Q: The target is a bacterial HicB-like antitoxin, possibly just one domain of it: MREVIIYHGEDSYWIAECPSLPGCISQGKTKEEAIQNAKEAISCYIHALEEDHLSVPSERFDAMVVAV

The starting binder is an antibody Fv with these heavy and light chains: VH: QVQLQQPGAELVKPGASVKLSCKASGYRITSYSLHWVKQRPGRGLEWIGRIFPEEETIAYNEKFKSKATLQVDKPSSTAYMQLSSLTSEDSAVYYCARMPIPKIIRKQYWGQGTTLTVSS VL: QAVVTQESALTTSPGETVTLTCRSSTGEVKLIIRGNWVQEKPDHLFTGLIGGVTYRSPGVPARFSGSLIGDKAALTITGGQTEDEAIYFCALDYYMGFVFGGGTKLTVL

Predicted structure:
Amino acid sequence: MREVIIYHGEDSYWIAECPSLPGCISQGKTKEEAIQNAKEAISCYIHALEEDHLSVPSERFDAMVVAV
Amino acid sequence: QVQLQQPGAELVKPGASVKLSCKASGYRITSYSLHWVKQRPGRGLEWIGRIFPEEETIAYNEKFKSKATLQVDKPSSTAYMQLSSLTSEDSAVYYCARMPIPKIIRKQYWGQGTTLTVSS
Amino acid sequence: QAVVTQESALTTSPGETVTLTCRSSTGEVKLIIRGNWVQEKPDHLFTGLIGGVTYRSPGVPARFSGSLIGDKAALTITGGQTEDEAIYFCALDYYMGFVFGGGTKLTVL
């Protein structure tokens, strides 16, 4: 299970970002589509690391939203 | 050794349907999205769609949504694209390709393509 | 529907640096709209060069690099060689899938 951060992108699309997997960012026309694309991207990301015999980063459940 | 094997050519008549195959070896076909691409001279490459068999999800280019149907036969490690109601505009080379969606694109793999000729 | 535009042809010489560009009709190429580059050599031989804007695929020579230049994705070949004569396609990763450019024919004289 991985945390995913959802936010508005440009041009009325949604971005889904997985902080525990660097560069694993997906998008969709709706939040639901972005989340579904993120599931696919996370699976592919992990499979690629495993195929290359690289360690899979752990999920730390430490994502936070702060005002600055 | 990842390979995507496609037949070299298919000859079909207008109005028919055809099922183009792409046999994956050297990896588990269910672990990655598999993309289909159309090439016509002077038109470059057109993305048709992708299938992610692990979650049974499919995305199509809107232009091809009523033309193409993507499937995977997991036991034979073979992806299929069915093209319906064929016309001369469907004459092209069709590729399958493994192109991961996120930034971690390590290596792309392309089939050699199937040349589809739609002719009376 | 988005259109991806590339130079139709470029000419370079061995040892020169050449840059191919790739522009989206929907505006700027950004970190989220990811540029991918693929090389086609005769008899439909496709080789993936660049993914995720900047990541060179394993086994691809170091002379190939990907970047963002202004509002475009770019492929730079530093010190081009005669075997780099090919057609180069850009694929921009949109939220619905990929859109390919028309390809750039690179001639090395």

How does it sit on the target?

A: The predictions give it no reliable placement. All structures and binding effects here are computed, and no binder has been made or tested. Each mutant is compared with the template, the best design so far. Numbering runs sequentially along each chain, and binder residues are marked heavy or light.

Q: Would heavy p.Ile101Leu with light p.Tyr94Phe disrupt binding?

A: No, predicted binding looks undisturbed. Heavy Leu101, in CDR-H3, rests on target Cys44, and light Phe94, in CDR-L3, only grazes target Gln27. These conservative substitutions bring no clear gain, so the template stays.

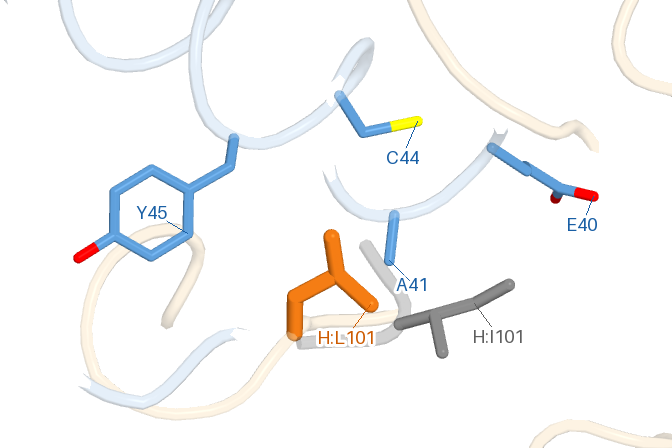
Heavy p.Ile101Leu near target Glu40, Ala41, Cys44 and Tyr45, with the old side chain gray, the new orange and target residues blue. The close-ups each come from a single predicted structure, whose polar contacts are dashed; the text goes by what most predictions agree on, which may be fewer bonds.

Q: Is heavy p.Ile101Phe better, worse or the same as the template?

A: About the same, by prediction. The ring lies against Ala41 and Cys44 on the target's helix. That is a reasonable nonpolar match, but alone it earns no place in the template.

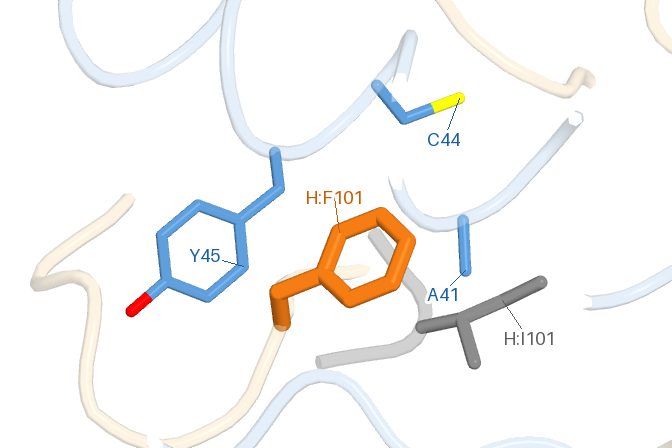
Heavy p.Ile101Phe near target Ala41, Cys44 and Tyr45, with the old binder overlaid on the new pose.

Q: True or false: heavy p.Tyr32Lys changes binding very little.

A: False; predicted binding deteriorates. A flexible, charged chain replaces an aromatic ring in CDR-H1. Neither design has a dependable pose, so contacts cannot explain the loss.

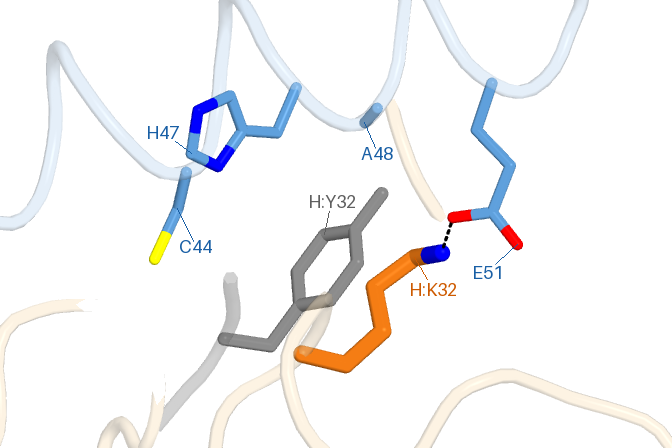
Heavy p.Tyr32Lys near target Cys44, His47, Ala48 and Glu51.

Q: How would you rate heavy p.Ser31Tyr/p.Phe52Tyr/p.Ile104Val?

A: Neutral, most likely, in the model. Heavy Tyr31 leans on target His47, and heavy Val104 on Tyr45 and Leu49. In CDR-H2, heavy Tyr52 covers target Glu40, Ser43 and Cys44, hydrogen-bonding to Ser43. Plausible as these contacts are, the starting design remains the template.

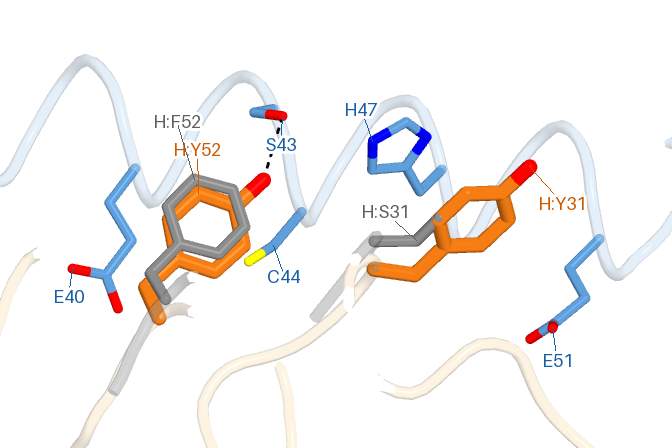
Heavy p.Ser31Tyr/p.Phe52Tyr near target Glu40, Ser43, Cys44, His47 and Glu51.

Q: After heavy p.Ser31Tyr/p.Lys103Pro/p.Lys107Arg, how well does the binder bind?

A: Far better than before, the predictions say, and this becomes the template. Heavy Tyr31 lies against target His47 and Glu51, heavy Pro103 meets Gly23 in a target loop, and heavy Arg107 has no consistent partner. Proline may stiffen CDR-H3 in a useful shape, but no substitution can be credited separately, and heavy Tyr31 was also in the previous, neutral mutant.

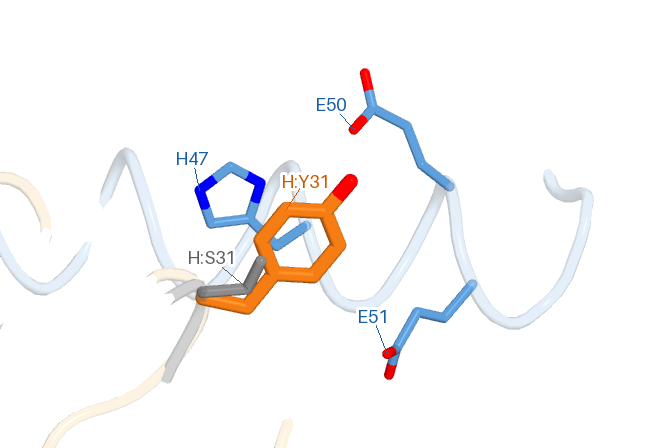
Heavy p.Ser31Tyr near target His47, Glu50 and Glu51.

Q: Would heavy p.Phe52Tyr with light p.Tyr95Gly disrupt binding?

A: Yes, predicted binding is weakened. Heavy Tyr52 keeps phenylalanine's contacts with target Glu40, Ser43 and Cys44 and adds a hydrogen bond to Ser43. Light Gly95 retains a backbone hydrogen bond to target Asn37 but gives up the ring's contacts with Tyr13 and Lys29. Either substitution could be responsible, and neither is kept.

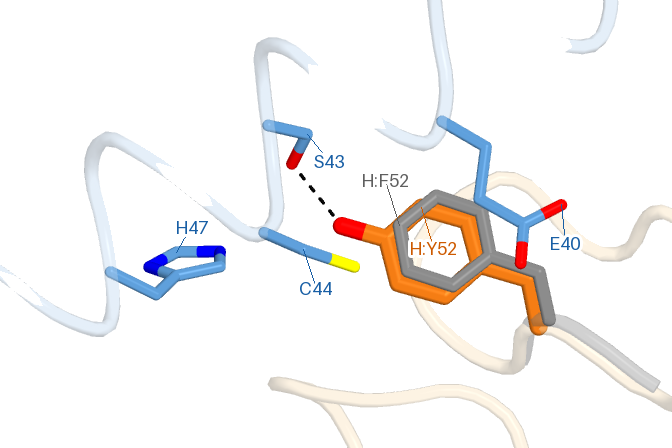
Heavy p.Phe52Tyr near target Glu40, Ser43, Cys44 and His47.

Q: Is heavy p.Tyr31Lys/p.Ile105Thr better, worse or the same?

A: Worse, by prediction. Heavy Lys31 still touches target His47 but loses Glu51, despite their opposite charges. Heavy position 105 shifts from target Cys44 to Ala48, and heavy Tyr32 also leaves Cys44. Poorer nonpolar cover of the helix may outweigh the gains, which include a salt bridge from heavy Arg98 to target Glu51.

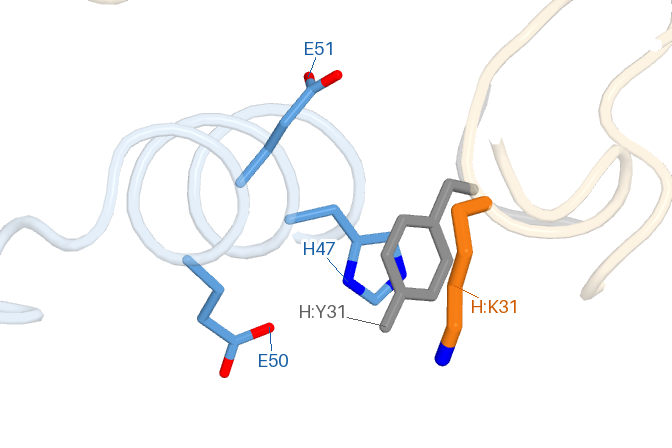
Heavy p.Tyr31Lys near target His47, Glu50 and Glu51.

Q: True or false: heavy p.Arg50Lys/p.Ile104Met changes binding very little.

A: False; computed binding declines. Heavy Lys50 preserves the salt bridge to target Glu40 but loses arginine's packing there and its hydrogen bond to Asn37. Heavy Met104 keeps target Tyr45 and adds Leu49. Arginine's broader bonding reach may matter more than that extra contact, though the effects are not separated.

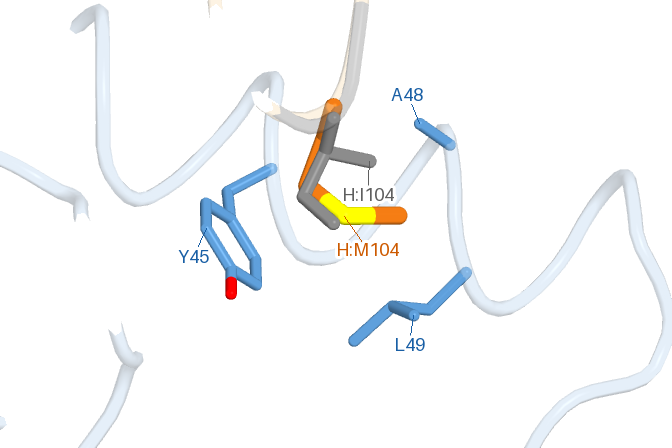
Heavy p.Ile104Met near target Tyr45, Ala48 and Leu49.

Q: How would you rate heavy p.Ser33Trp with light p.Tyr94Asn?

A: Very harmful, most likely: the model no longer places the binder reliably. Heavy Ser33 hydrogen-bonds to target Glu40 in the template, while light Tyr94 only brushes Gln27. Tryptophan may be too bulky beside the helix, although the light substitution could also contribute.

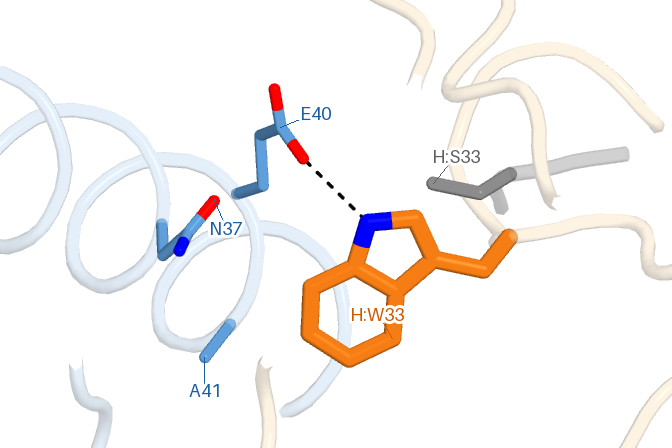
Heavy p.Ser33Trp near target Asn37, Glu40 and Ala41.

Q: After heavy p.Phe52Leu with light p.Lys30Phe, how well does it bind?

A: Probably far less well, with no settled pose predicted. Leucine may be unable to replace the flat ring of heavy Phe52 over target Glu40, Ser43 and Cys44. Light Lys30, in CDR-L1, only skims target Glu10, but phenylalanine also removes a positive charge near that acid.

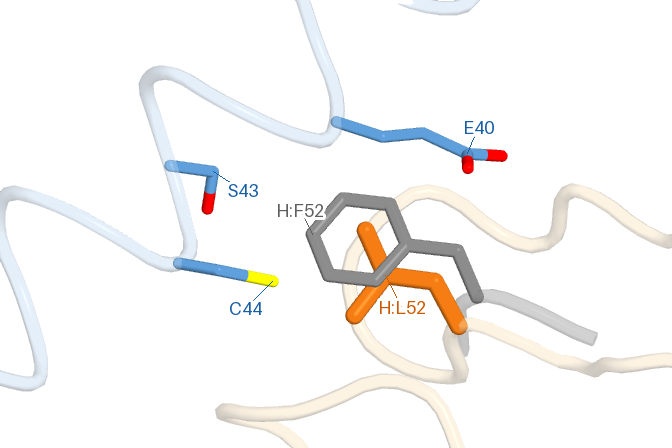
Heavy p.Phe52Leu near target Glu40, Ser43 and Cys44.

Q: Would heavy p.Ser33Gln/p.Ile101Phe disrupt binding?

A: No, it enhances predicted binding and becomes the template. Heavy Gln33 maintains serine's hydrogen bond to target Glu40, and heavy Phe101 rests on Ala41 where isoleucine touched Cys44. Heavy Thr57 gains a hydrogen bond to Glu40 as heavy Arg50 loses its salt bridge, while heavy Ile104 reaches target Leu49 and light Ile32 reaches Gln27. Heavy Phe101 was neutral in the starting design, so the gain may come from glutamine or depend on the combination.

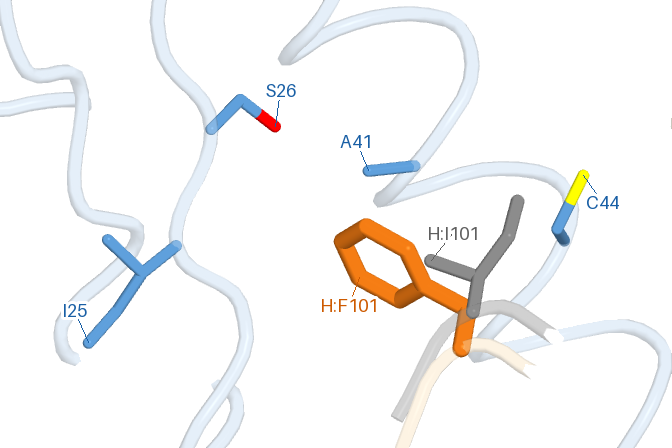
Heavy p.Ile101Phe near target Ile25, Ser26, Ala41 and Cys44.

Q: Is heavy p.Tyr27Asp/p.Pro102Ala with light p.Tyr95Arg better, worse or the same?

A: Far worse, by prediction, with no trustworthy pose. In the template, heavy Tyr27 and Pro102 just graze target Glu51 and Gly23, respectively. Light Tyr95 lies on target Ser26 and Gln27, its backbone bonded to Asn37. Aspartate might repel Glu51, alanine might loosen CDR-H3, or arginine might fit poorly.

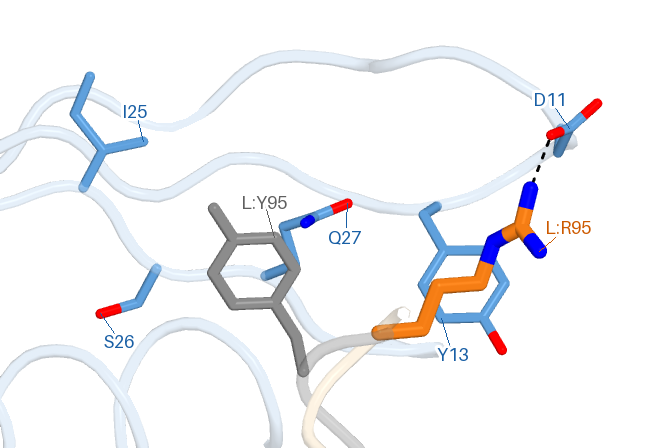
Light p.Tyr95Arg near target Asp11, Tyr13, Ile25, Ser26 and Gln27.

Q: True or false: heavy p.Thr57Arg changes binding very little.

A: True, as modelled. Threonine's hydrogen bond to target Glu40 gives way to a salt bridge, packing against Gln36 and Glu40, and a hydrogen bond to Asn37. The cost of immobilizing and desolvating arginine may cancel these gains. The template keeps threonine.

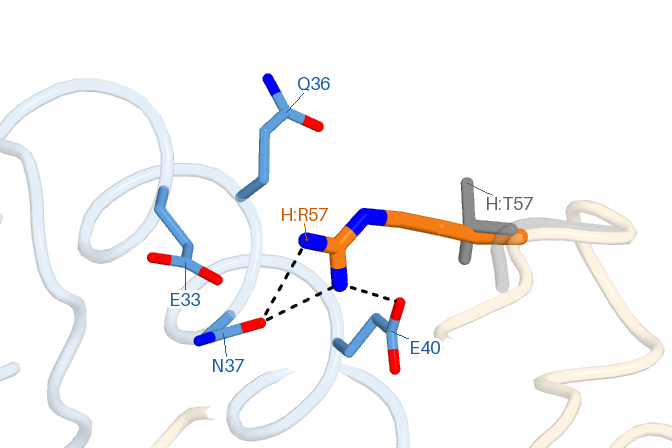
Heavy p.Thr57Arg near target Glu33, Gln36, Asn37 and Glu40.

Q: How would you rate heavy p.Tyr32Ser with light p.Ile32Gln?

A: Harmful, most likely, in the model. Heavy Tyr32 spans target Cys44, His47, Ala48 and Glu51, hydrogen-bonding to Glu51 and the Ala48 backbone; serine scarcely reaches Cys44. Light Ile32 covers the target's strand residues Ile15, Ile25 and Gln27; glutamine only brushes Gln27. Both lose packing, which a new salt bridge from heavy Arg98 to target Glu51 apparently cannot offset.

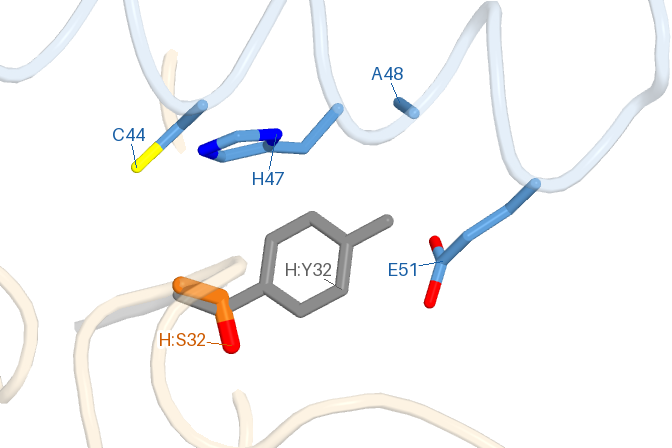
Heavy p.Tyr32Ser near target Cys44, His47, Ala48 and Glu51.

Q: After heavy p.Arg50Gly/p.Phe52Leu with light p.Tyr95Phe, how well does it bind?

A: Probably much less well; the predicted pose becomes unreliable. Glycine removes the heavy Arg50 side chain that bonds to target Asn37, and leucine again replaces the ring over Glu40, Ser43 and Cys44. Light position 95, beside target Ser26 and Gln27, loses only a hydroxyl, so the heavy substitutions seem likelier causes.

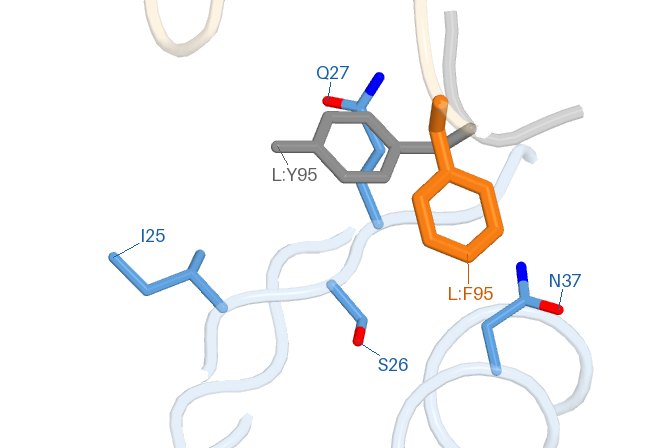
Light p.Tyr95Phe near target Ile25, Ser26, Gln27 and Asn37.

Q: Would light p.Tyr95Gly disrupt binding?

A: No, it enhances predicted binding and is kept. Glycine gives up contact with target Ser26 and Gln27 but preserves the backbone hydrogen bond to Asn37. Removing the ring may let CDR-H3 resettle: heavy Phe101 gains target Glu40 and heavy Pro102 gains Cys24 and Ala41, while heavy Pro103, Ile104 and Ile105 lose Gly23, Leu49 and Cys44, respectively. The earlier loss with this substitution may therefore reflect its partner, heavy p.Phe52Tyr, or the older template.

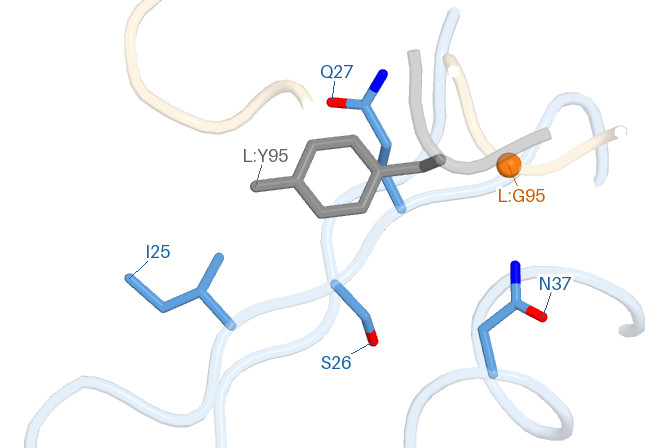
Light p.Tyr95Gly near target Ile25, Ser26, Gln27 and Asn37.

Q: Which design is best overall?

A: That last mutant, carrying heavy p.Ser31Tyr/p.Ser33Gln/p.Ile101Phe/p.Lys103Pro/p.Lys107Arg and light p.Tyr95Gly: VH: QVQLQQPGAELVKPGASVKLSCKASGYRITYYQLHWVKQRPGRGLEWIGRIFPEEETIAYNEKFKSKATLQVDKPSSTAYMQLSSLTSEDSAVYYCARMPFPPIIRRQYWGQGTTLTVSS VL: QAVVTQESALTTSPGETVTLTCRSSTGEVKLIIRGNWVQEKPDHLFTGLIGGVTYRSPGVPARFSGSLIGDKAALTITGGQTEDEAIYFCALDYGMGFVFGGGTKLTVL

It is predicted to bind far better than the starting design, with moderate confidence in its interface.

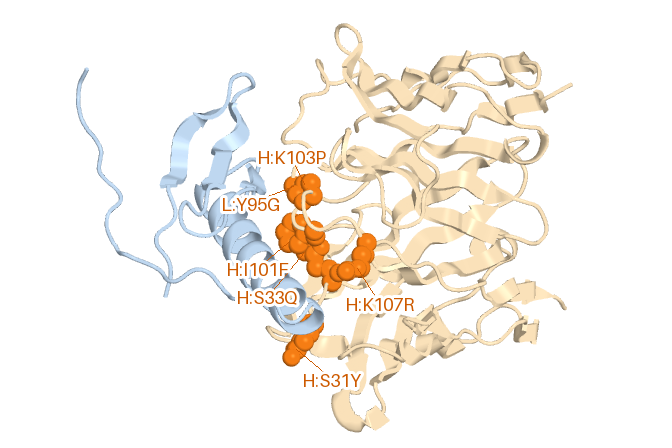
The whole final complex, with the target pale blue, the binder pale orange and side chains that differ from the start as orange spheres.

Q: What does this target want from a binder?

A: The predictions favor aromatic cover along its helix: heavy Tyr31 and Tyr32 around target His47 and Glu51, heavy Phe52 over Glu40, Ser43 and Cys44, and heavy Phe101 along Asn37 to Cys44. Nonpolar heavy Pro102, Ile104 and Ile105 gather around target Tyr45, and light Ile32 covers the strands.

Polar partners complete the modelled fit. Heavy Gln33 and Thr57 hydrogen-bond to target Glu40, and heavy Glu54 to Ser43 and His47. Heavy Arg107 pairs with target Asp52, and light Lys30 with Glu10. At light position 95, the backbone bond to target Asn37 suffices in this setting, without a side chain.

The predictions discourage losing the rings at heavy positions 31, 32 and 52, replacing heavy Arg50, or putting tryptophan at heavy position 33, though most of that evidence comes from combined substitutions. Heavy Glu55 and light Glu28 remain near like charges, target Glu40 and Glu10, and relieving that is unexplored. Extra contacts alone do not reliably improve predicted binding.